A phenylalanine on a loop was the most distinctive residue of this site on the SCP2 domain-containing protein from a Euryarchaeota archaeon. Together with a neighbouring isoleucine and a second phenylalanine on a helix, it offered a hydrophobic surface to a 66-residue minibinder. All structures and binding outcomes described here were predicted by computer, and none came from an experiment.

Target sequence: MGSIADLLDELCPEIEAQLKPNLHGIFGGVIRGYLPQAWAFKTETETVTLDVNTEGSVSLRSGGSPNPDVLVKGSFDALSAALSIRNPTNVPAGSIKATPLTSKGNMAFQFLRNRFGL

Starting binder: SEEEEEELTEEEEEAIRAAAKEPLSSIAKLEKLEAELEAAGKKLSERKKKRLFRRFVRAVAREQQQ

This is the structural model for those sequences.
Amino acid sequence: MGSIADLLDELCPEIEAQLKPNLHGIFGGVIRGYLPQAWAFKTETETVTLDVNTEGSVSLRSGGSPNPDVLVKGSFDALSAALSIRNPTNVPAGSIKATPLTSKGNMAFQFLRNRFGL
Amino acid sequence: SEEEEEELTEEEEEAIRAAAKEPLSSIAKLEKLEAELEAAGKKLSERKKKRLFRRFVRAVAREQQQ
């Protein structure tokens, strides 16, 4: 009876705290070029969108995005395991399908996938 | 400009490989790369920064897939 939203909500402040200082570093301008991001996470019963805005703030919203940058689909069991373990080598191959839908989404996914256990 | 898209130097390639292999999150690996580049004192164009970032992200992705 848990939800993906609760697991993602735990990640948001962690990702934000690490990301925002980098917006002031050498690569800040490059990183801003990949923002904003909208990552939709979809299970059998739930769709939650994780947003990163142009200032690096990370938040959730209920439901999908009309134009997500990354779509992550899986069963509740598979996604909750991935988000809890956050180690892609422990997630069964093919149990989760992460599909970057935009070029900026593809780059962001490669950069951040392990924060989500993907 | 075509000069801003020149190949990465061997030093830059090695810095990327070393940072990507650190037992750190992707964000912390990037911070290590930034520290190495700042220590070298190099002035980097925005296009060079973009190329460095793209190569870094690919290297991190390769290390994660093993």

In the starting model, binder helices 2 and 3 surrounded the loop phenylalanine, target F27, with L30, L33, E34, L37, K49, L52 and F53. The helical one, target F111, lay against binder S26, I27, L30, F56 and V57. Each step altered the parent sequence, meaning the best design up to that point, and its substitutions were carried forward only if the result was predicted to bind better.

Step 1 was L37E, at a helix 2 leucine that rested on target F27. The variant was predicted to bind far worse, and no reliable bound arrangement emerged. A carboxylate is costly to strip of water, which probably made it a poor partner for the phenyl ring.

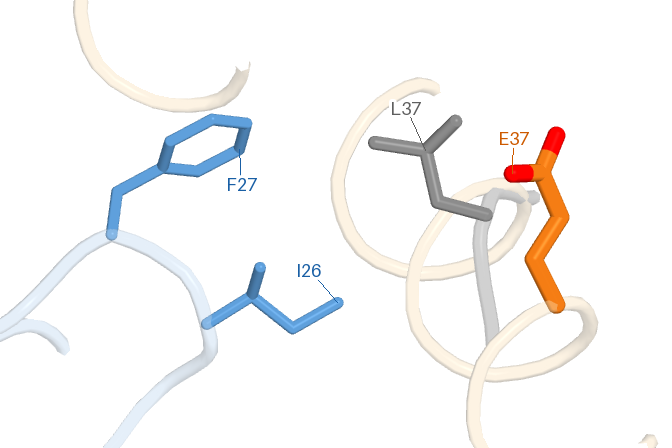
Binder L37E beside target I26 and F27, with the old side chain in gray, the new one in orange and target residues in blue. Dashes in these pictures mark polar contacts in a single prediction; the description keeps to bonds found in a majority of the models.

Step 2 combined S25A+I27M+E31G+L52E. In the parent sequence, S25 grazed target Q18 and R115, I27 lay against Q18, F111 and L112, E31 hydrogen-bonded to N22, and L52 touched F27. The modelled interface deteriorated sharply, leaving the binder without a dependable placement. Another charge beside target F27 was a plausible cause, as was a flexible glycine within helix 2, but the effects could not be separated.

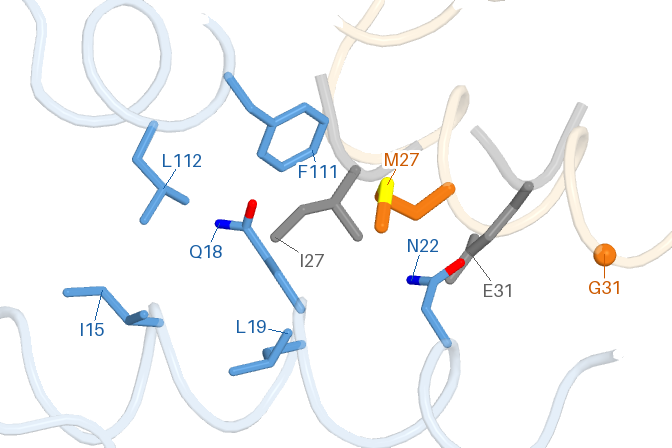
Binder I27M and E31G near target Q18, N22, F111 and L112.

In step 3, I27V shortened the binder isoleucine that met target Q18, F111 and L112. This design was predicted to bind worse. The binder shifted: its V27 and F56 now met target F27 and its E31 bonded to the backbone of I26, while its S26 and L30 came away from F111. Valine may have been too short to fill the original space between the target helices.

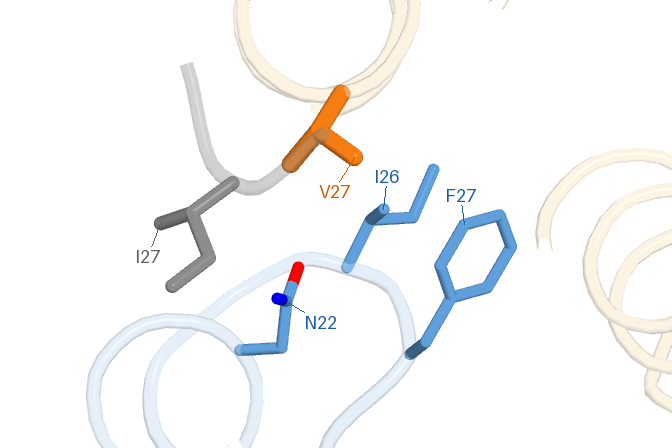
Binder I27V with target N22, I26 and F27.

Step 4, L30V, changed the helix 2 leucine that bridged target F27 and F111. Predicted binding was far worse, and the complex could not be modelled with confidence. Valine has less reach than leucine and is less at home in a helix, so it probably could not span the two rings.

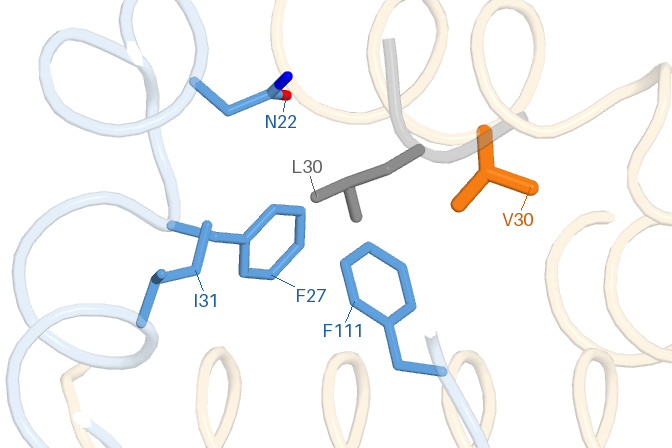
Binder L30V among target N22, F27, I31 and F111.

Step 5 introduced F56W on helix 3, where the phenylalanine leaned on target F111. The modelled interface deteriorated greatly. Tryptophan still touched F111, but elsewhere the hydrogen bond from binder E31 to target N22 disappeared. The larger ring may have nudged the helices out of position, although the contacts changed little for so large a loss.

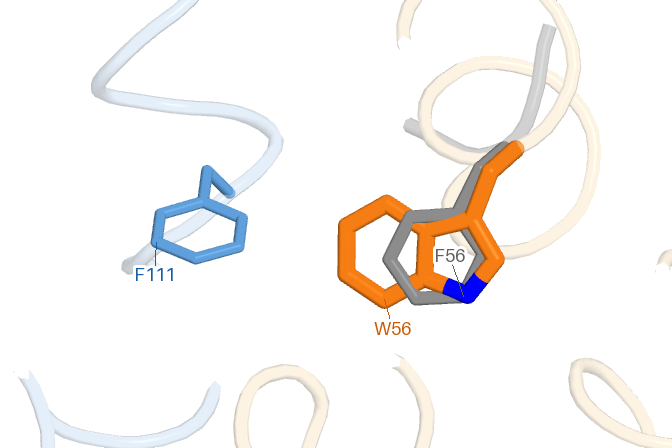
Binder F56W next to target F111.

Step 6 made Q64E near the end of helix 3, where the glutamine lay against target N114 and hydrogen-bonded to it. The variant was predicted to bind better and became the parent sequence. Glutamate preserved both interactions, and binder F53 gained contact with target F111. A carboxylate may have accepted the asparagine's hydrogen bond more strongly, perhaps helped by the positive charge of nearby target R113.

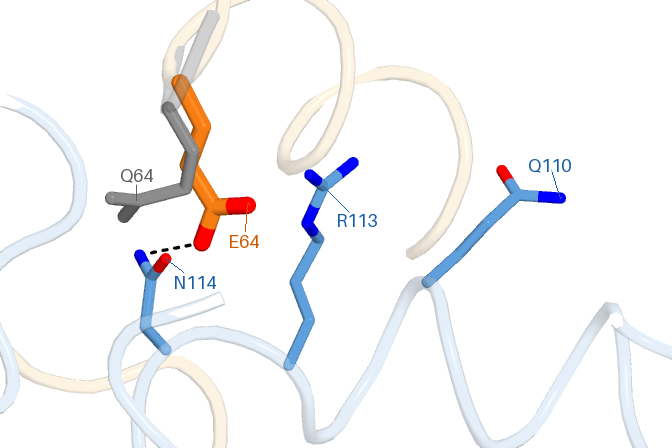
Binder Q64E with target Q110, R113 and N114.

In step 7, E38K reversed the charge of a helix 2 residue that touched target I26. The design was predicted to bind far worse and had no trustworthy docked position. A contact with isoleucine did not readily explain this, though lysine may have upset the charge balance within the binder.

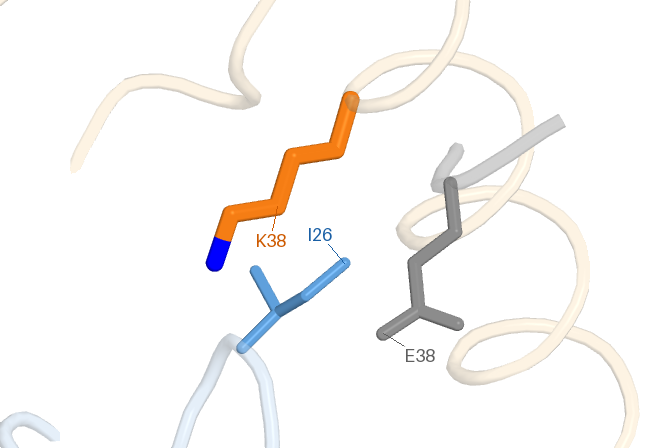
Binder E38K beside target I26.

Step 8 tried E64I, replacing the newly adopted glutamate that bonded to target N114. The modelled interface deteriorated severely, and no convincing complex remained. An isoleucine side chain cannot form hydrogen bonds, whereas glutamine and glutamate both can, which suggested that N114 needed a polar partner.

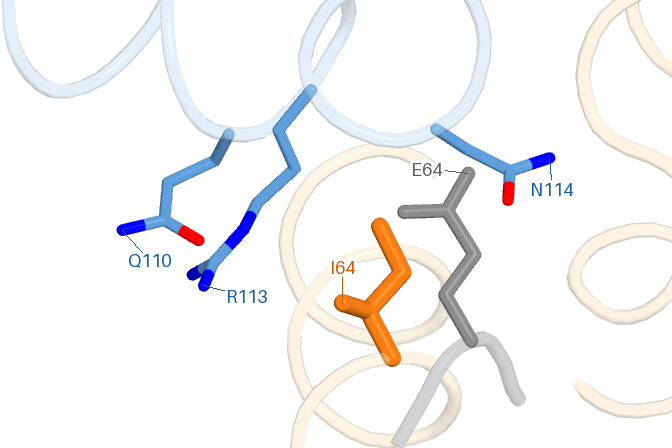
Binder E64I near target Q110, R113 and N114.

Step 9 brought together E34L+K49H+V57I+A61M. Binder E34 and K49 had both lain against target I26 and F27, V57 had met M107, Q110 and F111, and A61 had only brushed Q110. Binding was predicted to be far worse, with the binder's position left uncertain. Extra bulk at binder positions 57 and 61 might have crowded the target helix, but the substitutions facing the loop could equally have been responsible.

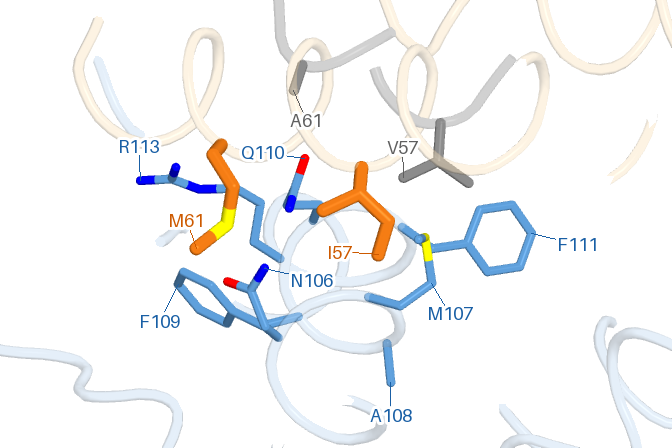
Binder V57I and A61M along the target stretch that includes M107, Q110 and F111.

Step 10 was E34D alone, trimming a methylene from the glutamate that touched target I26 and F27. On this parent sequence, the result was predicted to bind far worse and could not be placed reliably. The shorter acid may have suited the loop poorly as helix 2 then sat, though no new contacts were available to confirm it.

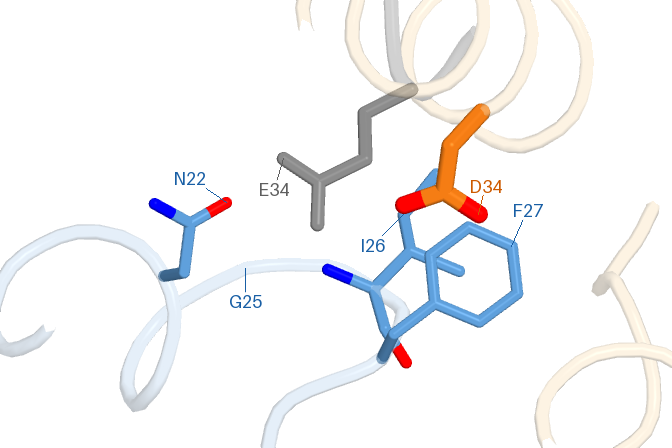
Binder E34D with target N22, G25, I26 and F27.

In step 11, L37M exchanged the leucine on target F27 for a more flexible hydrophobic residue. The modelled interface deteriorated. Methionine left F27 and only skimmed target I26, and binder F53 lost contact with target F111. The loss was milder than with glutamate, suggesting that this position needed both nonpolar character and leucine's branched shape.

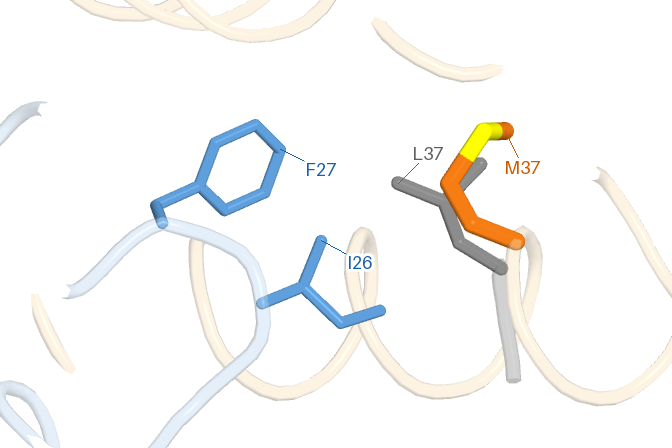
Binder L37M beside target I26 and F27.

Step 12, E38A, removed most of the side chain that rested on target I26. The variant was predicted to bind far worse, with no well-defined binding mode. Alanine favors helices, so a loss of helicity was an unlikely cause. Taken with the lysine result, this hinted that glutamate's charge, perhaps along with its reach, mattered here.

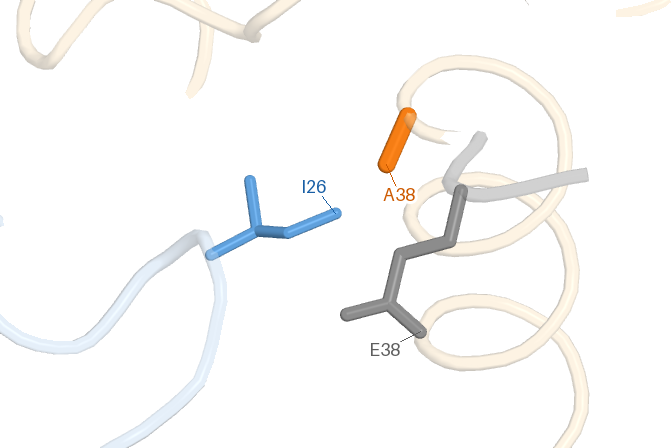
Binder E38A next to target I26.

Step 13 combined E7A+I27L+E31Q+S45T. Binder E7 and S45 lay in loops without lasting target contact, while I27 met target Q18, F111 and L112, and E31 hydrogen-bonded to N22. The modelled interface improved, and all four substitutions entered the parent sequence.

Binder L27 kept the isoleucine's partners, added target L19 and made a backbone hydrogen bond to N22, while Q31 only grazed target P21 and N22. Elsewhere, binder S25 bonded to target Q18, L30 reached N22, and E34 traded F27 for G25. Leucine may have seated helix 2 more snugly, but no single substitution could be given the credit.

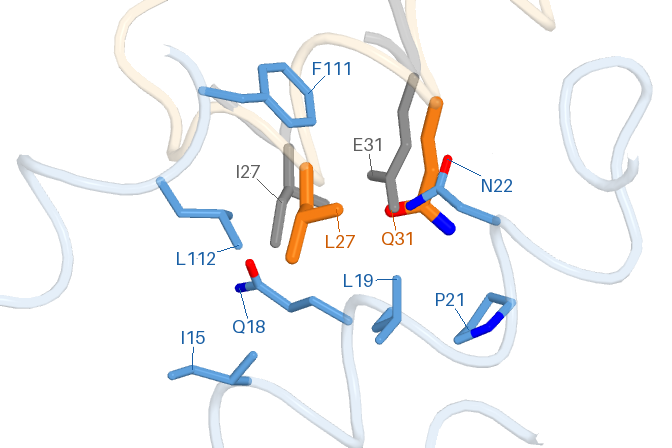
Binder I27L and E31Q among target Q18, L19, P21, N22, F111 and L112.

Step 14 made L27Y+E34D+E38Q+R54M. Binder L27 had occupied the space by target Q18, L19, F111 and L112, E34 had touched G25 and I26 and bonded to the latter's backbone, E38 had met I26, and R54 had met M107. This combination was predicted to bind far worse. Every replaced position kept its contacts, although binder K49 lost target F27 and binder F53 lost F111. The contacts did not single out a cause; tyrosine's bulk and the charges removed at positions 38 and 54 were all candidates.

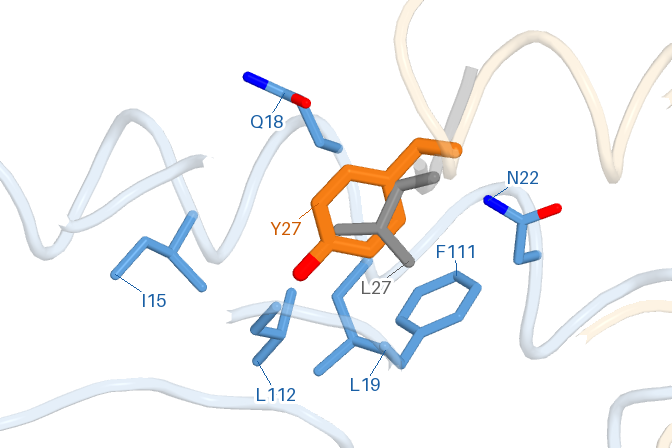
Binder L27Y with target Q18, L19, N22, F111 and L112.

In step 15, F56Y added a hydroxyl to the binder ring lying against target F111. A large deterioration of the modelled interface followed. Tyrosine stayed on F111, while binder K49 slipped off target F27. Since tryptophan had also fared badly, the position seemed to have little tolerance for a ring that was larger or carried a polar group.

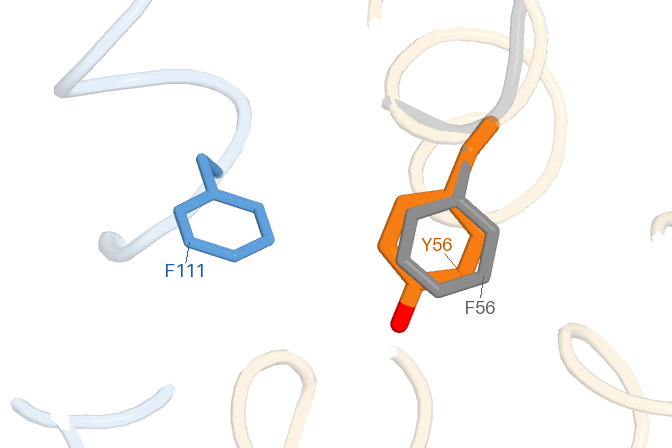
Binder F56Y beside target F111.

Step 16 returned to E34D alone, at a glutamate that now lay against target G25 and I26 and hydrogen-bonded to the I26 backbone. This time the design was predicted to bind better, and the substitution was kept. Aspartate held the same contacts and binder S25 gained a hydrogen bond to target R115, although binder L37, K49 and F53 lost touch with target I26, F27 and F111, respectively. Only the step 13 substitutions distinguished this design from that of step 10. They may have settled helix 2 where a shorter acid could comfortably reach the loop backbone.

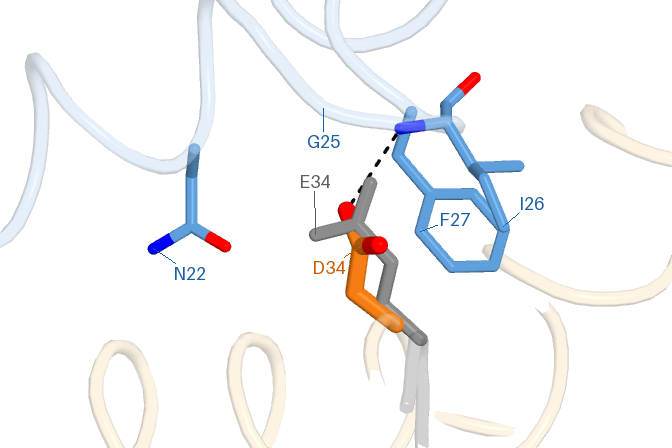
Binder E34D near target N22, G25, I26 and F27.

Step 17 placed S26P at the start of helix 2, where serine touched target F111 and hydrogen-bonded to its backbone. Predicted binding was worse. Proline remained against F111 without that bond, and the bond from binder S25 to target R115 also went. Proline has neither a hydroxyl nor a backbone NH to donate, which probably accounted for the loss.

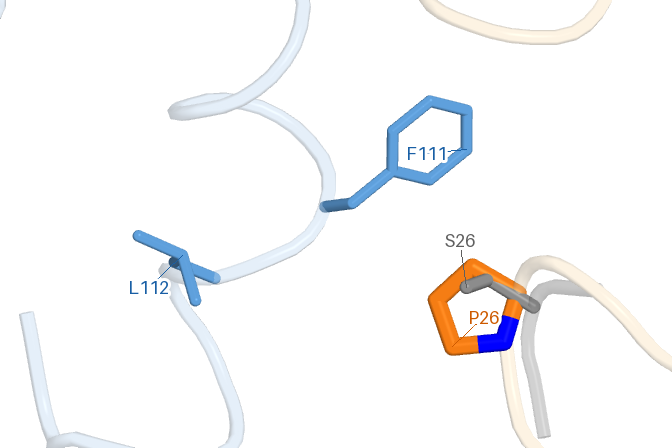
Binder S26P with target F111 and L112.

Step 18 tried L27I+L33W+K49Y+V57Y. In the parent sequence, L27 sat among target Q18, L19, F111 and L112, L33 touched F27, K49 touched I26, and V57 met M107 and F111. The modelled interface deteriorated drastically, and no credible arrangement of the two chains was found. Three new aromatic side chains may have overfilled the interface, though their effect could not be told apart from the return to isoleucine.

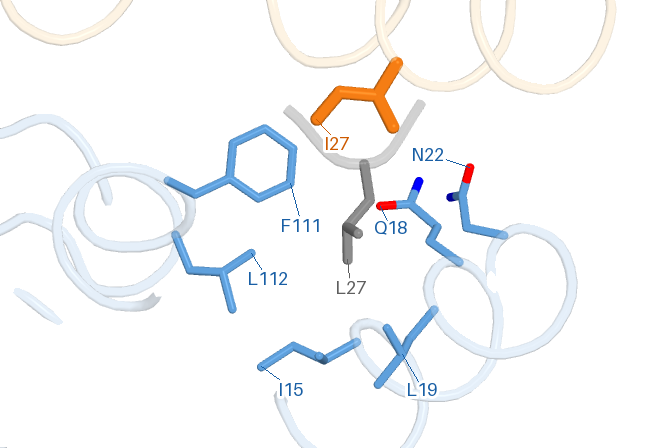
Binder L27I among target Q18, L19, N22, F111 and L112.

Step 19 was E36R, at a helix 2 position with no persistent target contact. The variant was predicted to bind better and was adopted. Arginine made no lasting contact either, but binder K49 regained target F27 and binder F53 lost target I31. These shifts did not clearly explain the gain, which may have come indirectly from easing charge repulsion along a glutamate-rich helix.

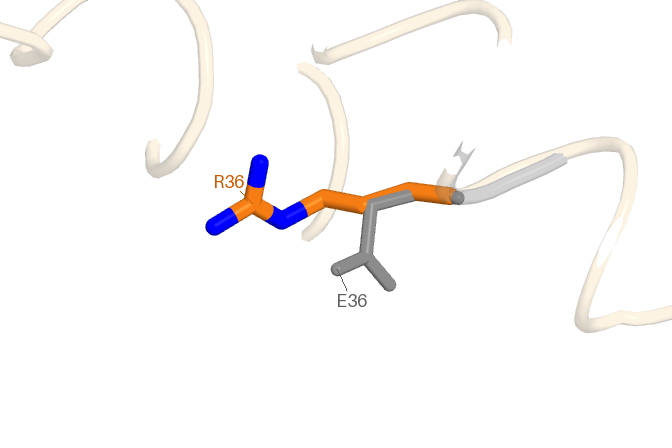
Binder E36R, with no target residue close enough to be drawn.

The design from step 19 was the best overall. It carried E7A+I27L+E31Q+E34D+E36R+S45T+Q64E, had a confidently modelled interface, and was predicted to bind far better than the starting binder.

Final binder: SEEEEEALTEEEEEAIRAAAKEPLSSLAKLQKLDARLEAAGKKLTERKKKRLFRRFVRAVAREEQQ

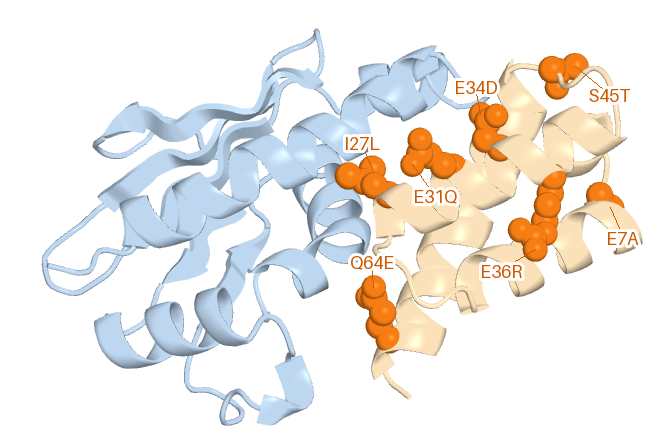
The whole final complex, with the target in pale blue, the binder in pale orange and side chains that differ from the start as orange spheres.

Overall, the predictions favored closely fitted hydrophobic side chains around target F27 and F111. Binder leucines 30, 33, 37 and 52 and F53 enclosed F27, while L27, L30, F56 and V57 covered F111. Single substitutions supported leucine at 30 and 37 and phenylalanine at 56; leucine at 27 arrived only as part of a group. Around this core, the models favored hydrogen-bonding binder residues: S25 for target Q18 and R115, S26 for the F111 backbone, an acid at 34 for the I26 backbone, and glutamate at 64 for N114. They also preferred glutamate at 38, beside target I26, and arginine at the non-contacting position 36.

The binder changes to avoid, according to the predictions, were a charge or methionine at 37, valine at 27 or 30, a larger ring at 56, proline at 26, lysine or alanine at 38, and a nonpolar residue at 64. The preferred length of the acid at 34 depended on the rest of the binder, so a substitution predicted to harm one parent sequence could still help another.